# A minibinder for the strand edge and helical patch of a Nitrospira dehydratase

A loop arginine, ion-paired with the starting binder, marks one end of a largely hydrophobic site on 3-hydroxylacyl-ACP dehydratase from an unclassified Nitrospira. The target sequence may be one domain of this protein, and the binder is a 92-residue miniprotein. All structures and binding effects described here are computed, and none is measured.

Target: MEPCCDAISELVPHHGSMCLLDAVEAWDDHHIVCRATSHLRRDNPLRDSSGLRALCAIEYGAQAIAAHATLLGNGHRQCVADGVLASLRDVTTTRSHLDGLKGALTILATLQLSHQQGRIYDVTVTGDGQTLLTGRLSVMLQPDNLGEASSLSREGAA

Starting binder: MPEFFKFLVAALLKAVLPAADDLPAGREPEDEDDGDRRVRPVRATPDGATVIIRFRDADGDEFIYRADFRKNPDTGRYTVVSLTLEEARFRR

This is the structural model for those sequences.
């Protein structure tokens, strides 16, 4: 896997406190490893009255997937403008909340299948030397389905 | 731009987690329609539950998800095991 020089803010569309990742540690065509400390912040937007639920680690996985999709686009404006979670399956957590963790989270997302606009990733979130969450995320990445696209022309195709 | 962030997981998790809390309390998620979120139970068993969640985000896009929960036998609380997008309608 290769290191990444790009700031996370250039790889995902998330802003402010909703940008949950600190950095991409390494990546390749099938893997991305990210680091995060936002679970330690009180202003984490995913907190509710009970604290920060472990299922929120799925959002960390989703942001890692978004960063990976951007990196796979060869640095061009292949950013996912309208990614949608199509499914979440096989979710396993080892605790109810992320509160009480002391160190950074590591997010590993592994691309298992890429077909048309669909992507399937296996996500593992680790913290304090323990696996906290695993799950399988299927996303639909469609950069131009928001409808502002120019007309599709077969005759002049260019 | 922030569309990917607004509904990929974070908004969905906030919609799903309260529904799980309602299930253990015996409250039936009824047609409480406040315009942005509706929750409809489909199935409940001693081991789990299935709920249909429909919500509209700030852009007016609508999503329908099927959420499957499993009951934790030690605590009696439900946790989401899977979510499946059944329908998405994007505002033009």
């Amino acid at each position: 896997m290769e290191p990444c020089c790009d700031a996370i803010s250039e790889l995902v569309p998330h802003h402010g406190s909703m940008c949950l990742l600190d950095a991409v540690e390494a990546w390749d065509d099938h893997h991305i490893v990210c680091r995060a400390t936002s679970h330690l912040r009180r202003d984490n937007p995913l907190r509710d009255s009970s604290g920060l639920r472990a299922l929120c680690a799925i959002e960390y996985g989703a942001q890692a997937i978004a960063a990976h999709a951007t990196l796979l686009g060869n640095g061009h404006r292949q950013c996912v403008a309208d990614g949608v979670l199509a499914s979440l399956r096989d979710v396993t957590t080892t605790r109810s909340h992320l509160d009480g963790l002391k160190g950074a989270l590591t997010i590993l997302a592994t691309l298992q299948l890429s077909h048309q606009q669909g992507r399937i990733y296996d996500v593992t979130v680790t913290g304090d030397g323990q696996t906290l969450l695993t799950g399988r995320l299927s996303v639909m990445l469609q950069p131009d389905n928001l409808g502002e696209a120019s007309s599709l022309s077969r005759e002049g195709a260019a | 731009m922030p569309e990917f962030f607004k509904f990929l997981v974070a908004a969905l998790l906030k919609a799903v987690l309260p529904a799980a809390d309602d299930l253990p309390a015996g409250r039936e998620p009824e047609d409480e329609d406040d315009g942005d979120r509706r929750v409809r139970p489909v199935r409940a068993t001693p081991d789990g539950a299935t709920v249909i969640i429909r919500f509209r985000d700030a852009d007016g896009d609508e999503f329908i998800y099927r959420a499957d929960f499993r009951k934790n036998p030690d605590t009696g609380r439900y946790t989401v095991v899977s979510l499946t997008l059944e329908e998405a309608r994007f505002r033009r």

In the starting model, the binder's fourth strand pairs with the target backbone at Ala86, Leu88 and Val91. Its first helix lies against target Arg53, Leu55 and Cys56, and its N-terminal loop reaches from target Pro13 to Glu59. Substitutions always refer to the binder. Each variant is built on and compared with the reference, the best design up to that point.

## The hydrophobic contacts and paired strand

Changing Met1 to Trp, Leu13 to Ser and Leu85 to Phe is predicted to compromise affinity severely. No reliable complex emerges. In the reference, Leu13 covers target Leu55 and Cys56, and Leu85 rests on target Ala86. A small polar serine may leave the first patch bare, and a phenyl ring may crowd the second.

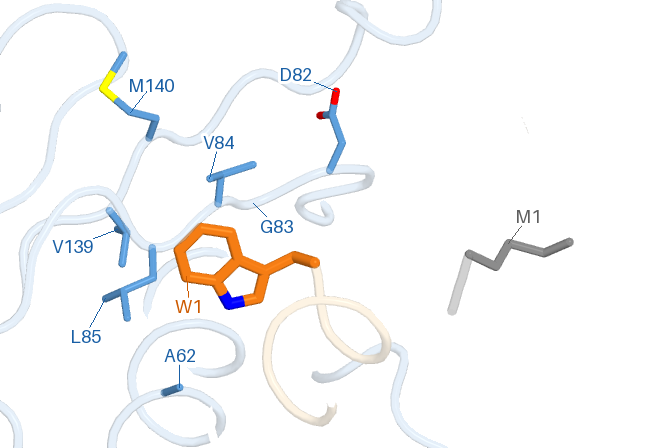
Met1 to Trp, overlaid on the reference pose near target Asp82, Val84 and Met140, with the old side chain gray, the new one orange and target residues blue. Only one of the repeated predictions is pictured each time, with dashes for its possible hydrogen bonds; the text follows the consensus of the predictions, so the two can differ.

With Ala10 to Asn, Leu83 to Tyr and Phe90 to Tyr, the complex is expected to form far less readily. Its arrangement is uncertain. Of the original residues, Leu83 is the most engaged, contacting target Leu88 through both backbone and side chain, and tyrosine may be too bulky there.

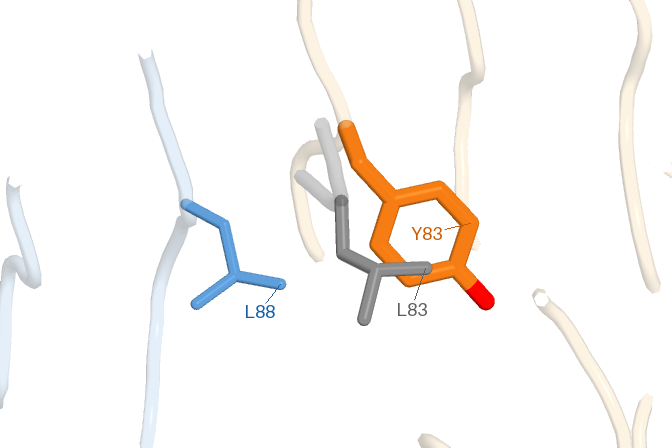
Leu83 to Tyr beside target Leu88.

The variant with Ala10 to Met, Leu13 to Ile and Leu83 to Met has about the same predicted affinity as the reference. Flexible, nonpolar Met83 keeps both contacts with target Leu88. The binder shifts, and Ile13 loses its hold on the target helix while binder Val80 gains contact with target Val91, a possible compensation. The variant is not adopted.

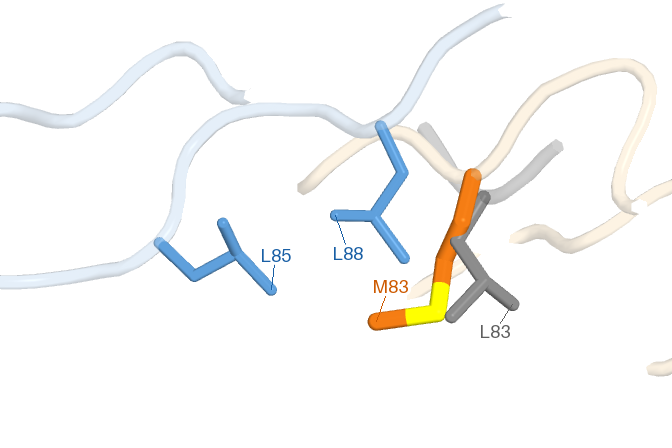
Leu83 to Met with target Leu85 and Leu88.

Against the reference, Phe4 to Tyr, Leu8 to Thr and Leu83 to Glu likely lose heavily on binding. The binder cannot be placed with confidence. Each substitution adds polarity at a packed position: Phe4 between target Pro13, Ala66 and Val80, Leu8 on target Val84 and Leu85, and Leu83 on target Leu88. Burying a glutamate could be especially costly.

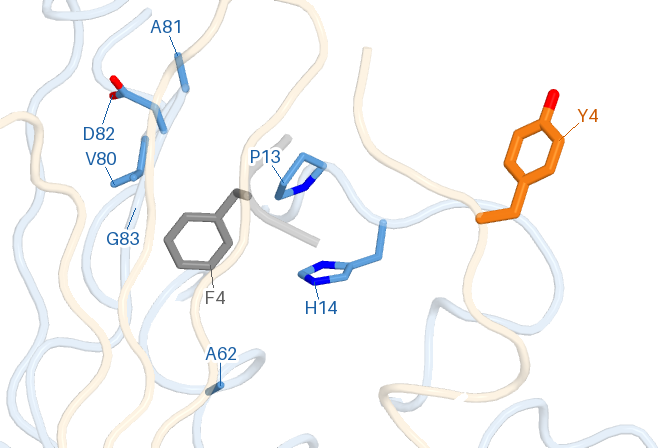
Phe4 to Tyr, overlaid on the reference pose near target Pro13, His14 and Val80.

Lys14 to Glu, Ser82 to Thr and Phe90 to Leu make a predicted loser for binding. No dependable pose results. Of these positions, only Ser82 makes steady contact in the reference, with target Arg89, so the contacts do little to explain the loss.

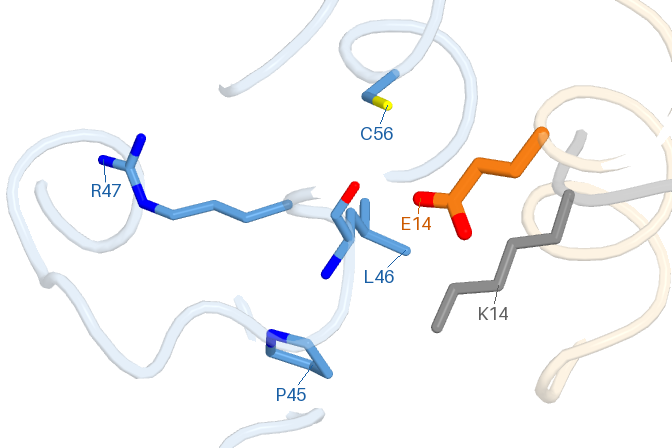
Lys14 to Glu, overlaid on the reference pose near target Pro45, Leu46 and Arg47.

The variant with Tyr65 to Arg, Ser82 to Asp and Leu83 to Ile is modelled as a much weaker binder. Its placement is unresolved. Tyr65 both packs against target Leu85 and hydrogen-bonds to its backbone, a double role that a flexible, charged arginine may fill poorly.

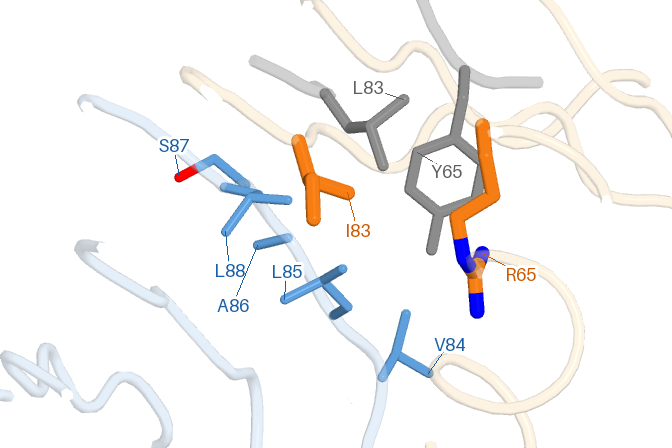
Leu83 to Ile and Tyr65 to Arg, overlaid on the reference pose along target Val84 to Leu88.

## The strand's neighbors and the N-terminal loop

Changing Glu3 to Ser, Thr84 to Ile and Arg92 to Gln is predicted to boost affinity. Thr84 only grazes the target strand, whereas Ile84 packs against target Arg89, plausibly along the nonpolar part of its side chain. Ser3 brushes target Pro13, and Gln92 gives up a faint contact with target Leu146. The gain belongs to the set, which becomes the reference.

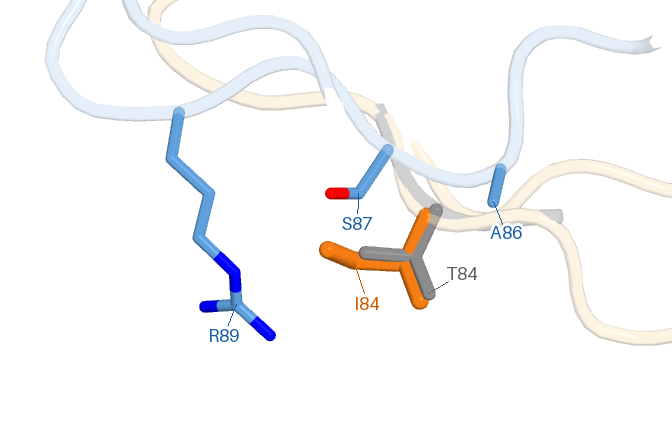
Thr84 to Ile with target Ala86, Ser87 and Arg89.

With Leu8 to Ser, Val81 to Ile and Leu83 to Ile, the modelled complex forms more readily. Position 8 trades packing on target Val84 for a hydrogen bond to target Glu59, whose carboxylate suits a hydroxyl. Both isoleucines preserve the strand pairing. As the binder shifts, its Phe7 settles against target Ile65 and Leu141 and forms a backbone hydrogen bond with target Gly83, which may account for part of the gain. This variant is the new reference.

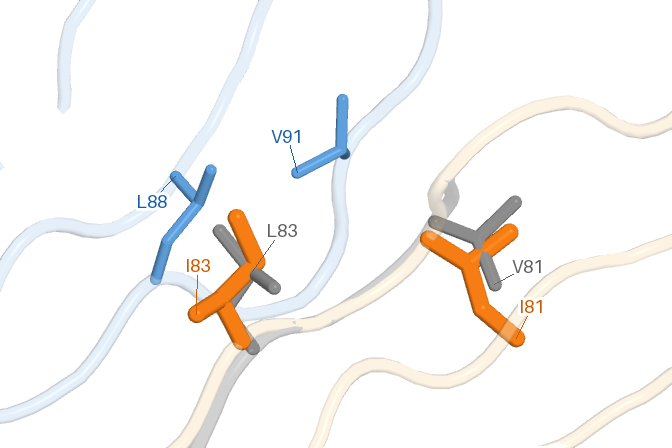
Val81 to Ile and Leu83 to Ile with target Leu88 and Val91.

The variant with Phe5 to Ile, Leu13 to Tyr and Ala88 to Phe has far lower predicted affinity. In a shifted pose, Ile5 meets target Gly83, Tyr13 spreads from target Leu55 onto Arg53 and Cys56, and Phe88 skims target Met140. Binder Phe90 leaves target Leu152, but the contacts offer no clear cause for so large a drop.

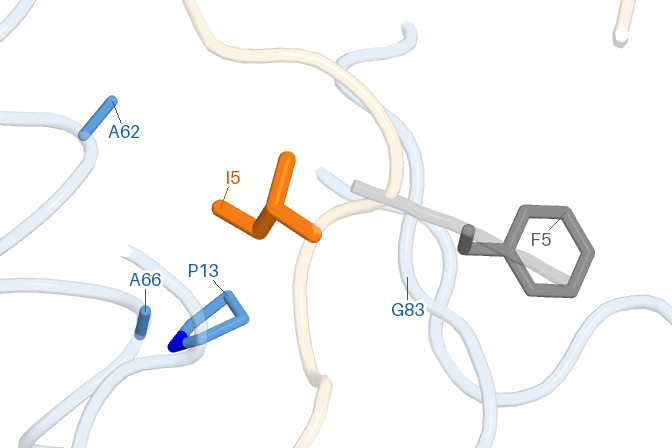
Phe5 to Ile near target Pro13, Ala66 and Gly83, with the reference binder overlaid on the new pose.

Against the reference, Lys14 to Met, Glu86 to Pro and Arg91 to Trp likely lose badly on binding. No convincing complex is found. Methionine cannot make the side-chain hydrogen bond available to Lys14, which bonds to the backbone of target Pro45. Proline, lacking an amide hydrogen, may also distort the binder strand that pairs with the target.

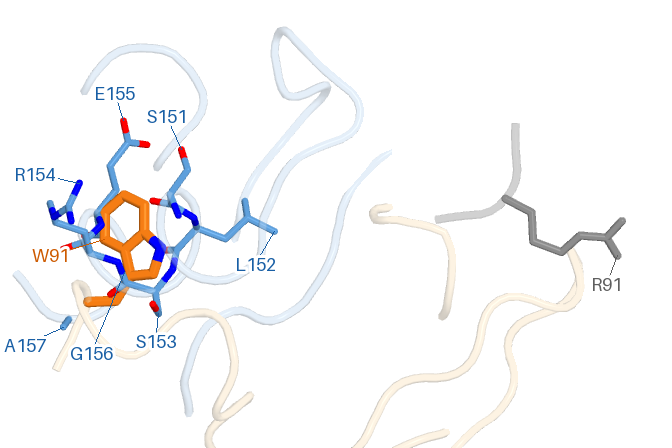
Arg91 to Trp, overlaid on the reference pose near target Ser151 to Ala157.

## The helix and the charged rim

Val9 to Asn, Asp21 to Arg and Ile83 to Val amount to a predicted loss for binding. Val9 sits among target Ile58, Glu59, Ala62 and Leu85, where polar Asn9 makes only glancing contact. Arg21 replaces the salt bridge to target Arg53 with a nearby like charge. Val83 retains its contacts in the shifted pose, so the other two substitutions are the likelier causes.

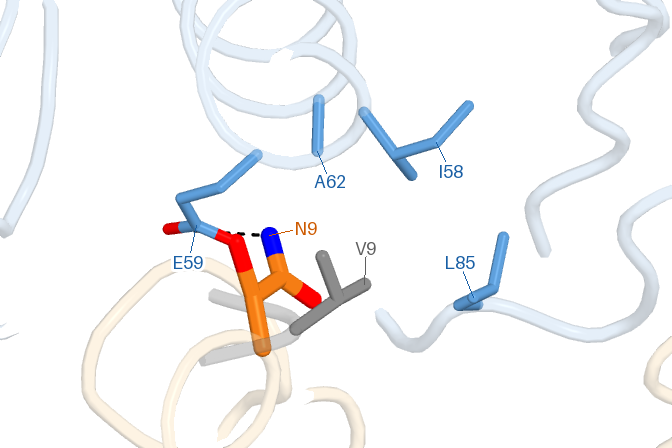
Val9 to Asn with target Ile58, Glu59, Ala62 and Leu85.

The variant with Asp21 to Gln, Ile81 to Phe and Ser82 to Val is computed to be a far weaker binder. It has no well-defined pose. Neutral glutamine cannot form the salt bridge to target Arg53, and Phe81 may disturb the backbone pairing with target Asp90 and Val91.

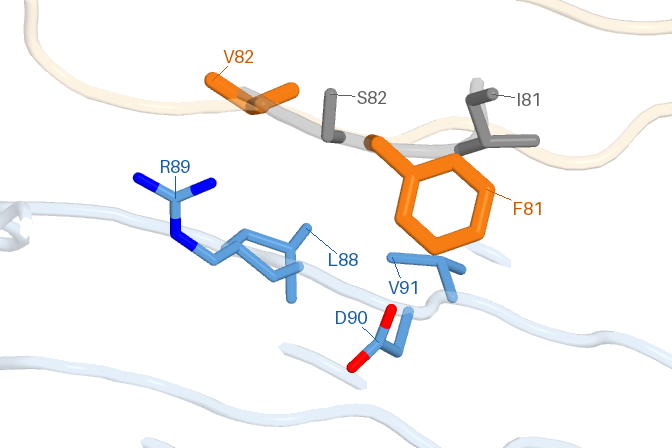
Ile81 to Phe and Ser82 to Val, overlaid on the reference pose along target Leu88 to Val91.

Changing Asp21 to Arg, Ile81 to Phe and Ser82 to Lys is predicted to compromise affinity. The salt bridge disappears, and Phe81 loses the backbone hydrogen bonds to target Asp90 and Val91. Lys82 packs against target Arg89 but brings positive charges together. The binder also moves, and its Phe4 takes over from Phe7 at target Ala66.

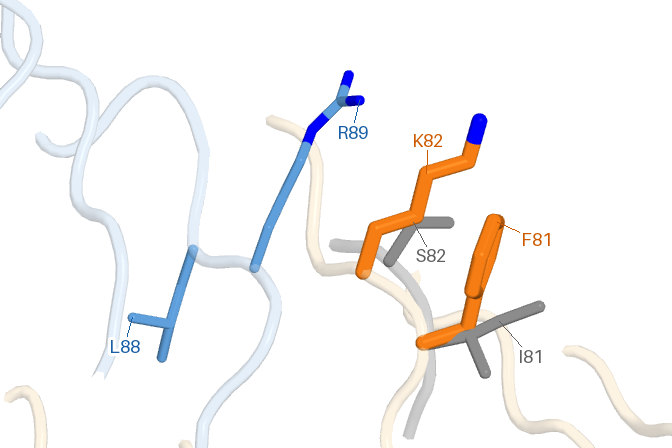
Ile81 to Phe and Ser82 to Lys near target Leu88 and Arg89, with the reference binder overlaid on the new pose.

With Lys14 to Leu, Leu17 to Thr and Glu87 to Trp, the complex is expected to form about as readily. Thr17 releases target Arg53 and Leu55, while Leu14 exchanges the bond to target Pro45 for packing on Arg53 and Cys56. Trp87 makes no lasting contact. In the shifted pose, binder Phe4 replaces Phe7 against target Ile65 and Ala66. These trades may cancel, and the reference is retained.

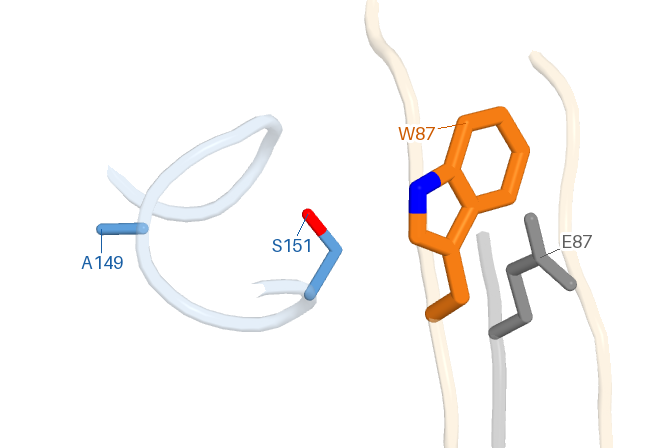
Glu87 to Trp with target Ala149 and Ser151.

## The N-terminal loop and strand center

The variant with Phe4 to Gln, Phe5 to Leu and Ile83 to Leu has far higher predicted affinity. In the reference, Phe4 has no steady partner and Phe5 only grazes target Asp82. Now polar Gln4 lies lightly against that aspartate, and Leu5 packs on target Pro13. The restored Leu83 keeps both contacts with target Leu88, and binder Leu85 gains packing on target Val84. Replacing underused aromatic rings may help the loop settle, although no substitution is tested alone. All three are carried forward.

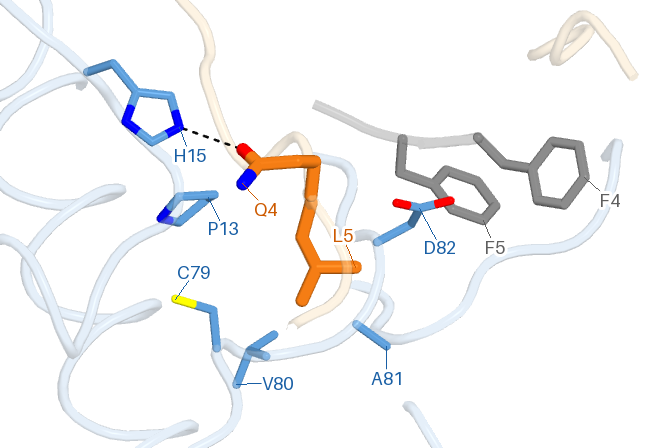
Phe5 to Leu and Phe4 to Gln near target Pro13 and Asp82, with the previous reference overlaid on the new pose.

Against this reference, Leu5 to Ile, Leu13 to Gln and Leu83 to Ala likely lose by a wide margin on binding. Ile5 leaves target Pro13, and Gln13 keeps target Leu55 but not Cys56. Ala83 retains the backbone hydrogen bond to target Leu88 without packing against it. The pose shifts, and reduced nonpolar contact across the site is a plausible cause.

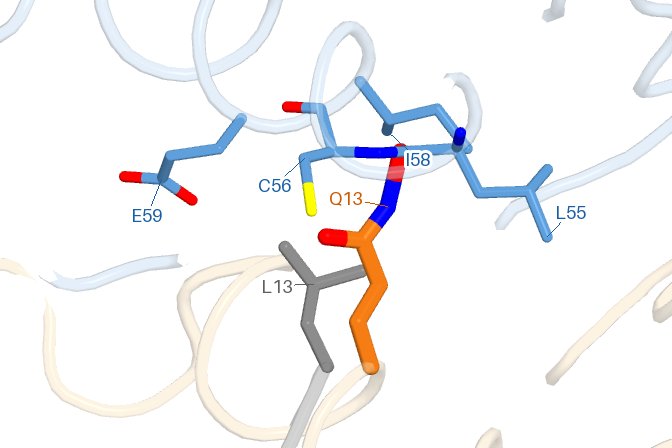
Leu13 to Gln with target Leu55, Cys56, Ile58 and Glu59.

Val9 to Ala, Arg77 to Phe and Glu87 to Arg add up to a large predicted loss for binding. Ala9 keeps the backbone hydrogen bond to target Glu59 but no longer packs against target Ile58, Glu59 or Leu85, probably because it is too short. Phe77 reaches target Ser96 and Arg87 brushes target Ser150, evidently without compensating.

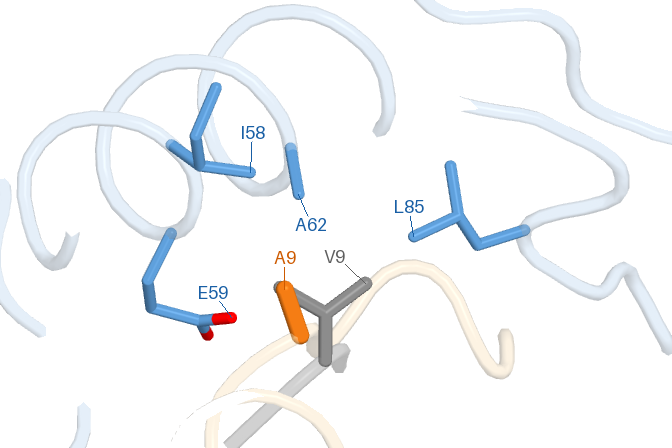
Val9 to Ala with target Ile58, Glu59, Ala62 and Leu85.

The variant with Gln4 to Ser, Phe63 to Trp and Leu83 to Val is modelled as a much weaker binder. Ser4 meets target Pro13, while Trp63 and Val83 keep their predecessors' partners, target Val84 and Leu88. Binder Ile84 and Leu85 lose packing on target Ser87 and Val84, respectively. This suggests a looser strand, but only partly explains the size of the loss.

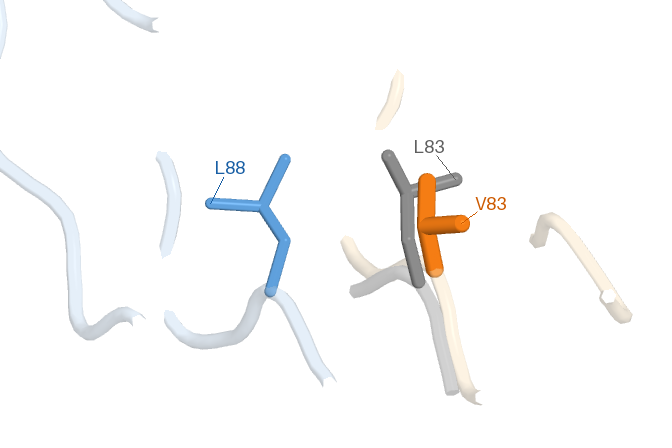
Leu83 to Val beside target Leu88.

## The complete interface

The best design carries Glu3 to Ser, Phe4 to Gln, Phe5 to Leu, Leu8 to Ser, Val81 to Ile, Thr84 to Ile and Arg92 to Gln. It is predicted to bind far better than the starting design, with a confidently modelled interface.

Final binder: MPSQLKFSVAALLKAVLPAADDLPAGREPEDEDDGDRRVRPVRATPDGATVIIRFRDADGDEFIYRADFRKNPDTGRYTVISLILEEARFRQ

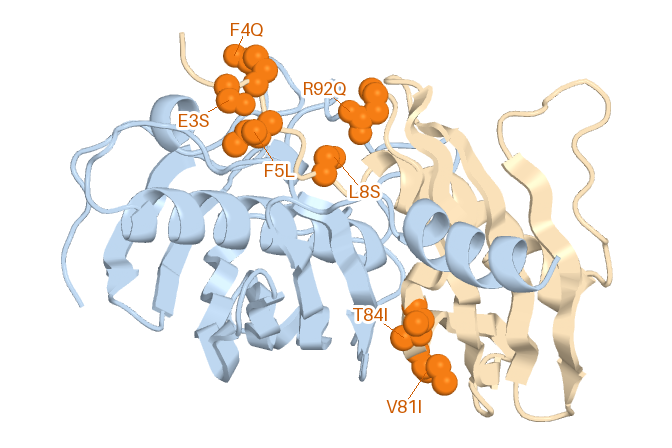
The final complex, with the target pale blue, the binder pale orange and side chains that differ from the start as orange spheres.

Because substitutions come in groups, preferences at single positions are inferences. The predictions favor a binder strand that pairs with target Ala86, Leu88, Asp90 and Val91 and carries aliphatic side chains at binder positions 81, 83, 84 and 85. Leucine appears to suit position 83, with methionine and isoleucine tolerated. Binder Phe63 and Tyr65 support this edge at target Val84 and Leu85.

In the binder's N-terminal loop, the models favor polar Gln4, Leu5 on target Pro13, and Phe7 among target Ile65, Ala66 and Leu141. Binder Ser8 offers a hydroxyl to target Glu59, and Val9 fills the space beside target Ile58. The binder helix covers target Leu55 with Leu13 and Leu17 and pairs Asp21 with target Arg53.

The predictions argue against shrinking binder position 9 or making it polar, and against polar residues at 13, an aromatic ring at 81, and small, charged or aromatic residues at 83. They also disfavor removing the acid at 21 or placing positive charge beside target Arg53 or Arg89.